Side-chain recognition between a minibinder and the late promoter transcription accessory protein

The target was the late promoter transcription accessory protein.

Target sequence: MSDGQIAQVLTPDSFSEMVLMRAQTTKESLLETMASVCEEYDIEESKIRKMITPPLLSRLTAECADARLLKGELKSKKIL

Starting binder sequence: MPDEEIDELTEILNFLYDYVKKNKQESRELRLRILRWMKRITDVMIREVKEENKDLKRRVKELNKKIKALIKELEN

This is the structural model for those sequences.
Amino acid sequence: MSDGQIAQVLTPDSFSEMVLMRAQTTKESLLETMASVCEEYDIEESKIRKMITPPLLSRLTAECADARLLKGELKSKKIL
Amino acid sequence: MPDEEIDELTEILNFLYDYVKKNKQESRELRLRILRWMKRITDVMIREVKEENKDLKRRVKELNKKIKALIKELEN
Repeated sequence: MSDGQIAQVLTPDSFSEMVLMRAQTTKESLLETMASVCEEYDIEESKIRKMITPPLLSRLTAECADARLLKGELKSKKIL
Repeated sequence: MPDEEIDELTEILNFLYDYVKKNKQESRELRLRILRWMKRITDVMIREVKEENKDLKRRVKELNKKIKALIKELEN
């Protein structure tokens, strides 16, 4: 049990962990889950860029590429 | 939000926009929810990008316009 993980203030790491864990539990996409967590915790839109950690971005990119709609574009843009 | 973060987020959101536009397998309501969330983010980015950074401001406005257009398309 983590007593700080549901607090109104999320760190980038706890946001990423919550998004990944919740998506695994609900079987919803990472993108949908990320939007839902942002709405639930009232994360300010001005802070969204900071909440997207490199690990979260990497998994989000991989999930979108796995859907095969963006595979060619991702390789040509070399998303960092 | 500093312009560097806006620049990086613009690239991320352009990527996500393209995914949502092309991923017709997802329900219409899910795609709309995601697009409305992205619109709120780009609305903030437009307000916060510095006026002297005209290229970045133009890119964010273009993304915002594309998102709004897709929302209207899906609502009809």

All structures and binding effects described here come from computation, not from measurement.

Round 1. The starting binder, as the first incumbent, received Leu9Val/Arg33Gly. Leu9, in its first helix, lay against target Arg49, while Arg33, in its second, formed salt bridges with target Glu32 and Glu39 and a hydrogen bond with Ser36. With these edits, the binder was predicted to hold the target less firmly, and the incumbent stayed. No reliable binding geometry emerged. Valine and glycine both suit helices less well than the residues they replaced, so either may have contributed.

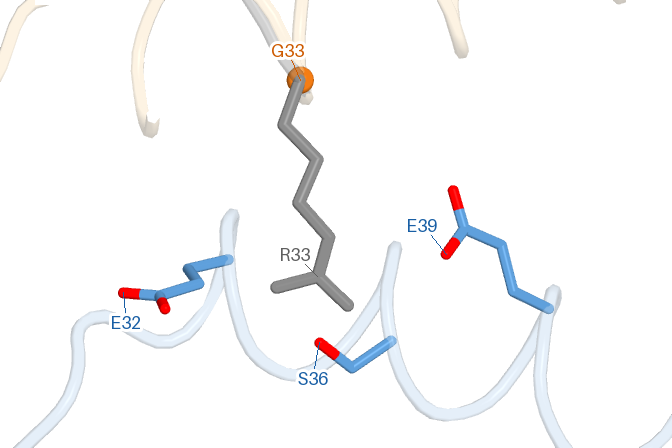
Arg33Gly laid onto the incumbent's pose, with the old side chain in gray, the new residue in orange and target Glu32, Ser36 and Glu39 in blue. The close-ups each come from a single predicted structure, whose polar contacts are dashed; the discussion ignores those that don't recur across predictions.

Round 2. Trp37Val/Glu48Gln altered the second helix. Trp37 rested on target Met34, Ala35, Cys38 and Ile48, whereas Glu48 only grazed target Ser46. When the pair was applied, predicted binding fell sharply, and it was not kept. The variant could not be placed with confidence. Valine probably left much of the nonpolar patch beneath the indole ring uncovered, although its effect was not separated from that of Glu48Gln.

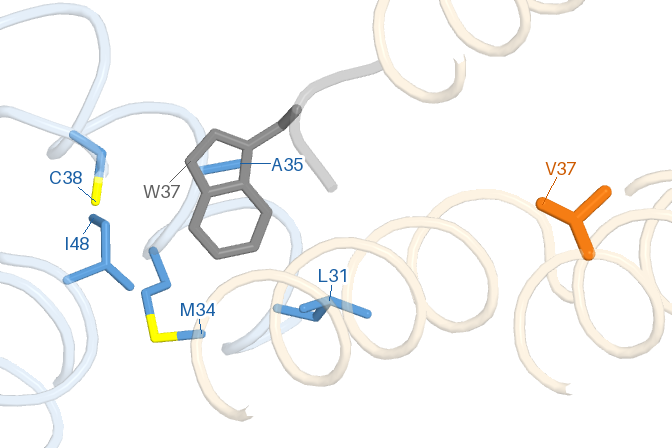
Trp37Val laid onto the incumbent's pose, with target Leu31, Met34, Ala35, Cys38 and Ile48.

Round 3. Leu9Glu/Asp18Ala changed the leucine that leaned on target Arg49 and a first-helix aspartate with no lasting target contact. In predicted binding, this set stood far below the incumbent. Its contacts could not be established. A glutamate might seem a natural partner for arginine, but the leucine may have been covering the hydrocarbon stem of that side chain, a task ill suited to a charged group. A cost from Asp18Ala could not be excluded.

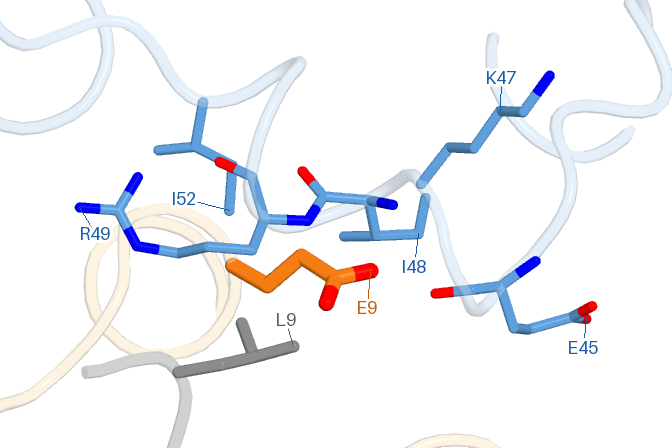
Leu9Glu superimposed on the incumbent's pose, near target Glu45, Ile48, Arg49 and Ile52.

Round 4. Ile34Asn/Glu48Val made one second-helix position polar and another nonpolar. Ile34 had touched target Leu31, and Glu48 had brushed target Ser46. With both edits, the binder was expected to hold the target far less firmly, and neither was retained. No dependable pose was found. A polar amide facing leucine was a plausible cause, since it would give up water without gaining a hydrogen bond, but the valine may have shared the blame.

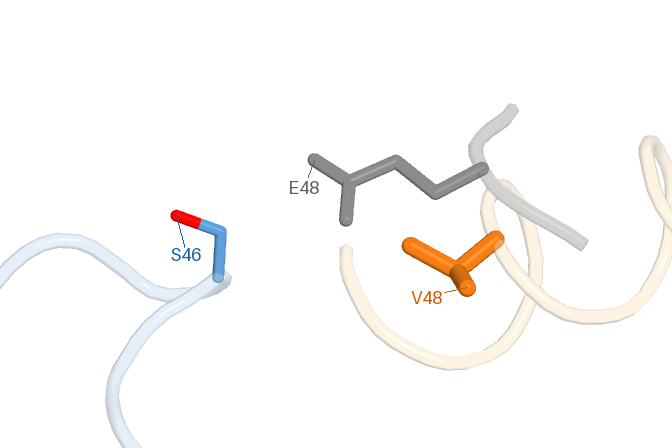
Glu48Val laid onto the incumbent's pose, beside target Ser46.

Round 5. Glu5Leu/Lys22Gly affected opposite ends of the first helix. Glu5 lay along target Arg49 and Lys50, and Lys22 just reached target Glu73. Once these edits were made, computed binding dropped steeply, so the incumbent remained. The arrangement of the complex was uncertain. Leucine may have been a poor neighbor for the target's basic residues, or glycine may have loosened the end of the helix.

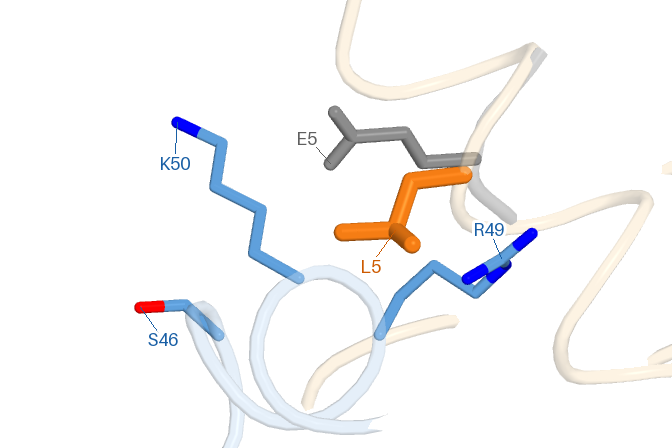
Glu5Leu superimposed on the incumbent's pose, with target Ser46, Arg49 and Lys50.

Round 6. The single edit Ile12Gln replaced a side chain in the middle of the first helix that met target Leu57. The variant fell far short of the incumbent in predicted affinity and was set aside. It yielded no trustworthy pose, but here the loss belonged to one position. The likely explanation was that target Leu57 needed a nonpolar partner, and that glutamine was costly to bury against it.

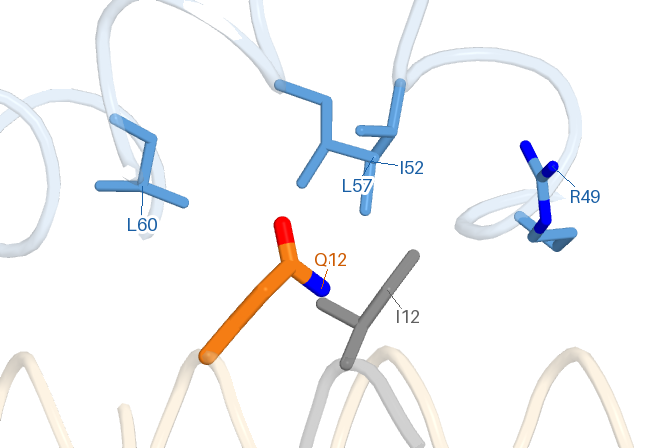
Ile12Gln laid onto the incumbent's pose, among target Arg49, Ile52, Leu57 and Leu60.

Round 7. Phe15Met exchanged a first-helix aromatic ring, which sat against target Thr61 and Cys64, for a flexible thioether. With this edit, the binder was predicted to hold the target far more firmly, and it became the incumbent. Met15 kept those contacts and also reached target Leu60. Elsewhere, binder Glu5 gained a salt bridge with target Lys50, and binder Ile12 met target Arg49. The slimmer side chain probably followed the surface better than the rigid ring and let the whole helix settle.

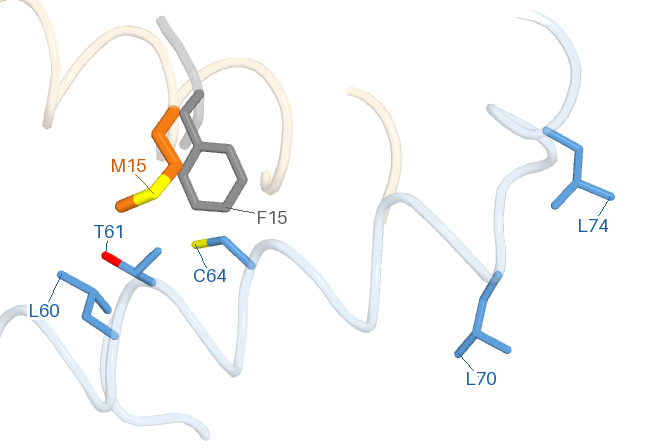
Phe15Met with target Leu60, Thr61, Cys64, Leu70 and Leu74.

Round 8. Glu5Asp/Val44Glu was made in the incumbent carrying Met15. Glu5 touched target Arg49 and paired with Lys50, while Val44, in the second helix, lay against target Glu45 and Ser46. When these edits were applied, modelled binding went down by a wide margin, and both were dropped. The new contacts were unresolved. Glu44 may have been repelled by target Glu45, and the shorter Asp5 may have reached the lysine less easily.

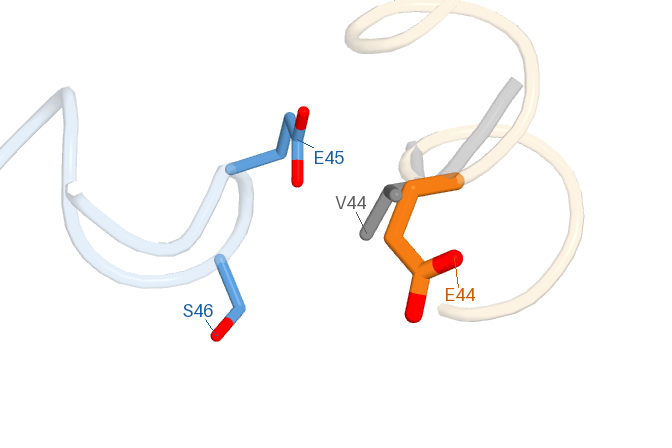
Val44Glu laid onto the incumbent's pose, beside target Glu45 and Ser46.

Round 9. Leu16Phe/Leu30Val enlarged one side chain and trimmed another. Leu16, in the first helix, contacted target Leu31 and Leu60, and Leu30, in the second, contacted target Glu32. The pair outperformed the incumbent in predicted binding and was carried forward together with Met15. Phe16 kept the leucine's partners and added target Met34 and Cys64. Val30 still touched target Glu32, while binder Met15 lost its contact with target Leu60. Fuller packing by the ring was the likeliest source of the gain, though neither edit was tested alone.

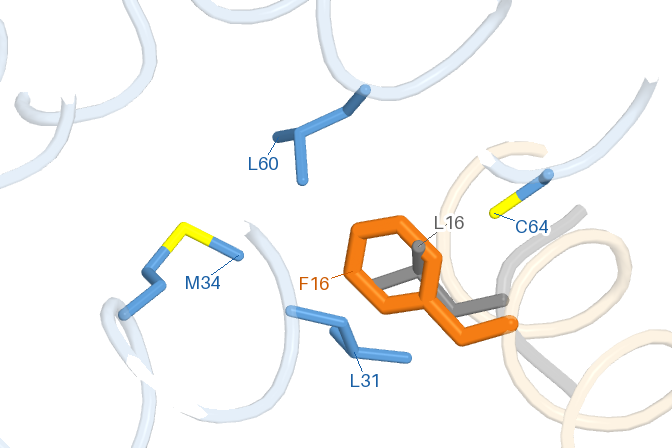
Leu16Phe with target Leu31, Met34, Leu60 and Cys64.

Round 10. Trp37Phe put a smaller aromatic residue where tryptophan covered target Met34, Ala35, Cys38 and Ile48. With this edit, the binder's modelled hold on the target was much weaker, and the incumbent stayed. Phe37 retained those neighbors and added target Leu31, but the binder shifted. Its Glu5 left target Arg49 and Lys50, and its Met1 moved from target Ser46 to Arg49. The bulk of the indole apparently helped set how the binder sat, so touching the same residues was not enough.

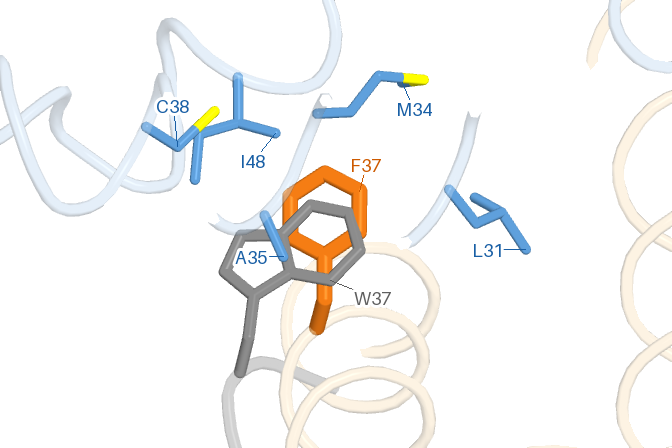
Trp37Phe with target Leu31, Met34, Ala35, Cys38 and Ile48.

Round 11. Glu5His/Trp37Phe combined the same ring replacement with a change to the glutamate beside target Arg49 and Lys50. When both were applied to the incumbent, predicted binding fell heavily, and neither was kept. Phe37 made the same contacts as in the preceding round, and the pose again moved. His5 only skimmed target Pro54 and Leu57, and binder Glu8 lost its salt bridge with target Arg49. Trp37Phe alone had produced a large loss, so it probably sufficed here, with histidine offering no rescue.

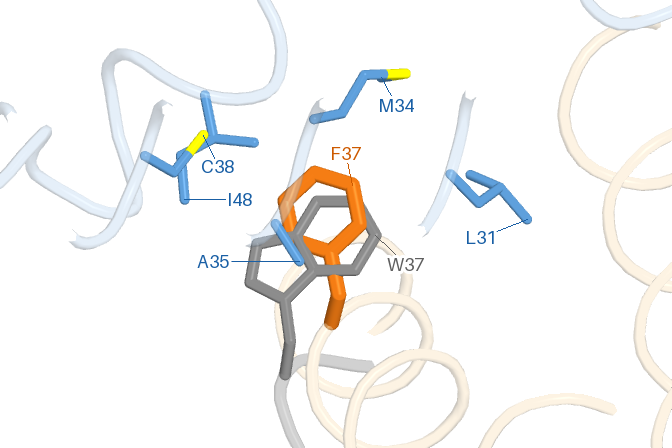
Trp37Phe in the paired variant, with target Leu31, Met34, Ala35, Cys38 and Ile48.

Round 12. Arg33Pro/Ile34Phe changed adjacent residues of the second helix. Arg33 bonded to target Ser36 and Glu39, and Ile34 lay against target Leu31 and Glu32. This set ranked far beneath the incumbent in computed binding and was discarded. The binder moved, neither new residue kept a stable target contact, and binder Val30 parted from target Glu32. Proline, which lacks a backbone amide hydrogen, may have distorted the helix, and phenylalanine may have been too bulky for the isoleucine's place.

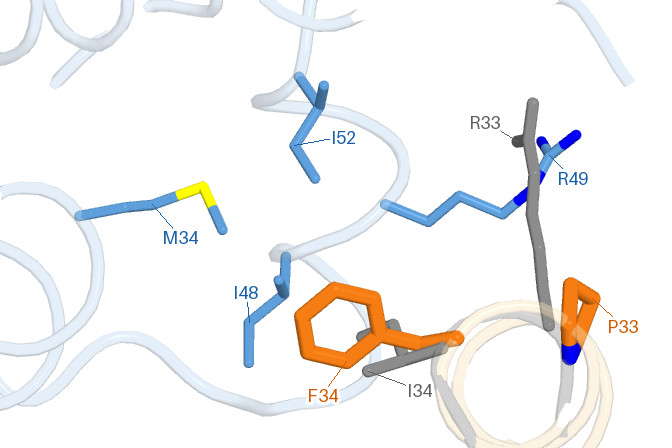
Arg33Pro/Ile34Phe, with the earlier binder laid onto the variant's pose, and target Met34, Ile48, Arg49 and Ile52.

Round 13. Glu5Ser/Lys22Val returned to the ends of the first helix, where Glu5 met target Arg49 and Lys50 and Lys22 now rested on target Arg68. With these edits, the binder was predicted to hold the target about as firmly, and the incumbent was retained. Ser5 still touched target Arg49, and Val22 lay against target Glu73. Neither original charge appeared essential. The loss in round 5 therefore more likely reflected the leucine or glycine introduced, and suspicion in round 8 moved toward Val44Glu.

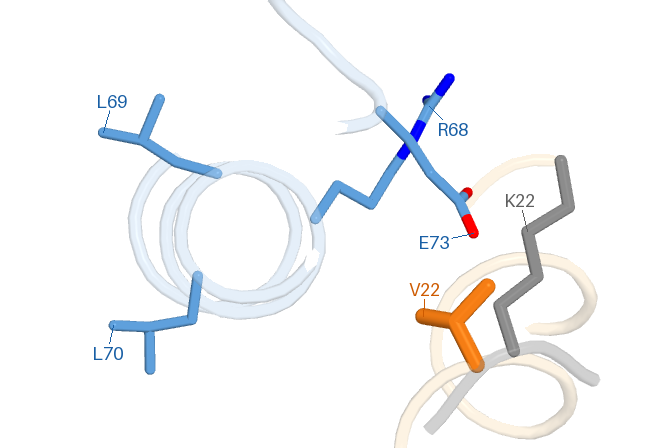
Lys22Val with target Arg68, Leu69, Leu70 and Glu73.

Round 14. Tyr19Lys replaced a first-helix ring that contacted target Leu31, Cys64 and Ala67. When it was applied, expected binding stayed roughly flat, and the edit was not adopted. Lys19 gave up target Leu31 but remained against Cys64 and Ala67, and it formed a salt bridge with target Glu63 and a hydrogen bond to that residue's backbone. Its hydrocarbon stem probably replaced part of the ring's packing, with the charged tip making up the difference.

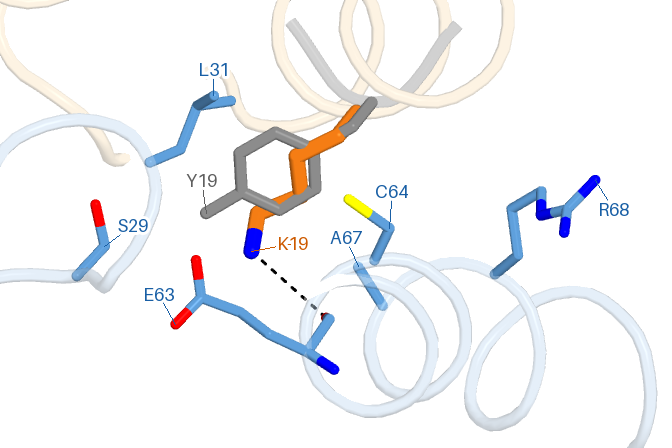
Tyr19Lys with target Leu31, Glu63, Cys64 and Ala67.

Round 15. Arg33Asn shortened and neutralized the side chain that hydrogen-bonded to target Ser36 and formed a salt bridge with Glu39. The variant roughly matched the incumbent in predicted binding and did not replace it. Asn33 made no persistent target contact. The arginine's bonds thus seemed to add little, as is common where water competes for polar groups. The earlier losses involving this position more plausibly came from the effects of glycine and proline on the helix, or from the accompanying edits.

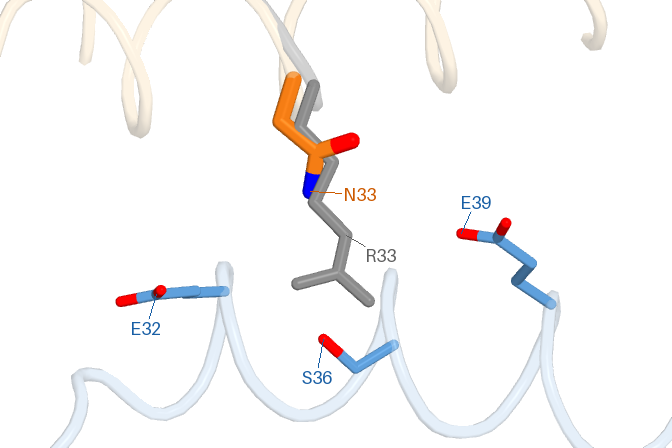
Arg33Asn with target Glu32, Ser36 and Glu39.

Round 16. Arg33Lys/Glu48Asp conserved the charges of the arginine that engaged target Ser36 and Glu39 and the glutamate that grazed target Ser46. With this pair, the binder's computed hold was about as firm as before, and the incumbent stood. Lys33 kept the hydrogen bond to target Ser36 but not the salt bridge, and Asp48 had no regular partner. This again suggested that the bridge to target Glu39 was dispensable, as was the glancing contact at binder position 48.

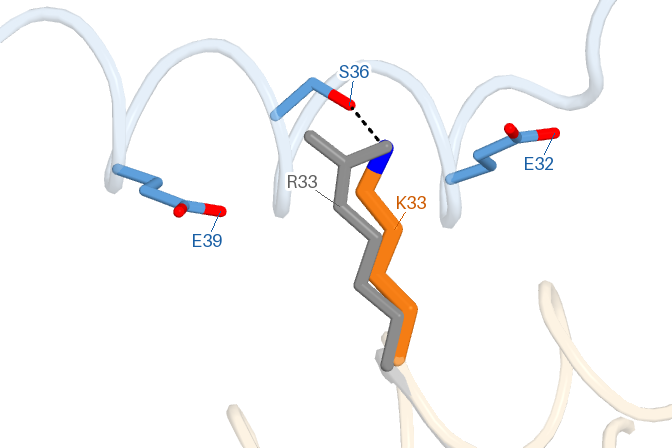
Arg33Lys with target Glu32, Ser36 and Glu39.

Round 17. Met1Tyr placed an aromatic residue in the binder's amino-terminal loop, where methionine touched target Ser46. When this edit was made, predicted binding declined steeply, and methionine was kept. Tyr1 lay against target Glu45, Ser46 and Arg49 and hydrogen-bonded to the backbone of target Glu45, Ile48 and Arg49. These seemingly favorable contacts did not explain the loss.

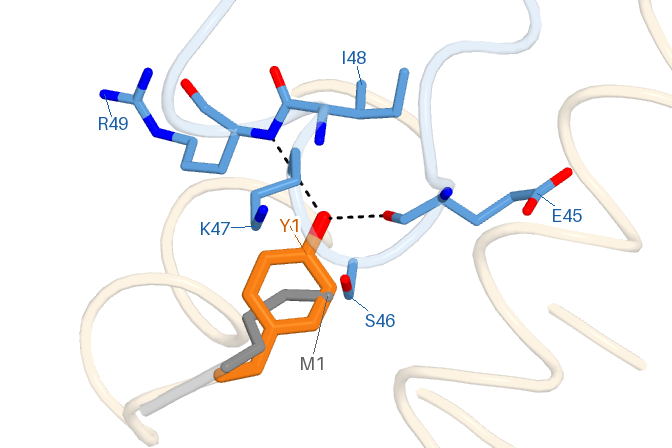
Met1Tyr with target Glu45, Ser46, Lys47, Ile48 and Arg49.

The best design overall was the incumbent from round 9, which carried Phe15Met/Leu16Phe/Leu30Val. It had a confidently modelled interface and was predicted to bind far better than the starting binder.

Final binder sequence: MPDEEIDELTEILNMFYDYVKKNKQESREVRLRILRWMKRITDVMIREVKEENKDLKRRVKELNKKIKALIKELEN

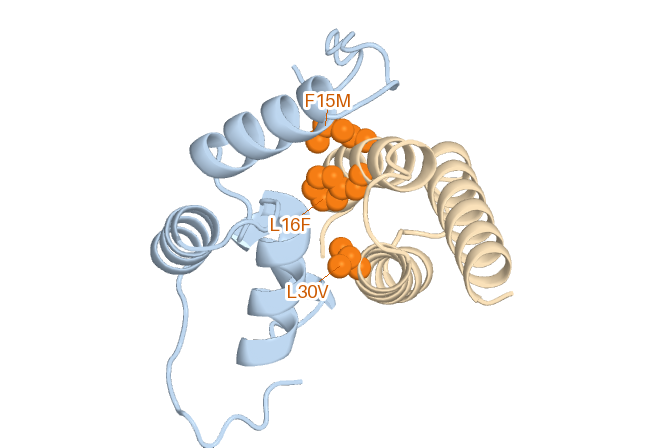
The whole final complex, with the target in pale blue, the binder in pale orange and the side chains changed by Phe15Met/Leu16Phe/Leu30Val as orange spheres.

The predictions favored a closely fitted nonpolar face spread over two binder helices. The clearest preferences were for isoleucine at position 12 against target Leu57, flexible methionine at 15 against target Thr61 and Cys64, and tryptophan at 37 over target Met34, Ala35, Cys38 and Ile48. Paired edits gave less direct support to phenylalanine at binder position 16 and to the aliphatic Leu9, Ile34 and Val44. The binder's rim was more permissive, accepting lysine at 19, asparagine or lysine at 33, and serine at 5 together with valine at 22.

The predictions disfavored glutamine at binder position 12, a smaller side chain at 37 and tyrosine at 1. With less certainty, they also argued against polar residues at 9 and 34, an acid facing target Glu45, and glycine or proline within the helices. Predicted gains accompanied changes in nonpolar fit, while added polar contacts alone were no guide to improvement.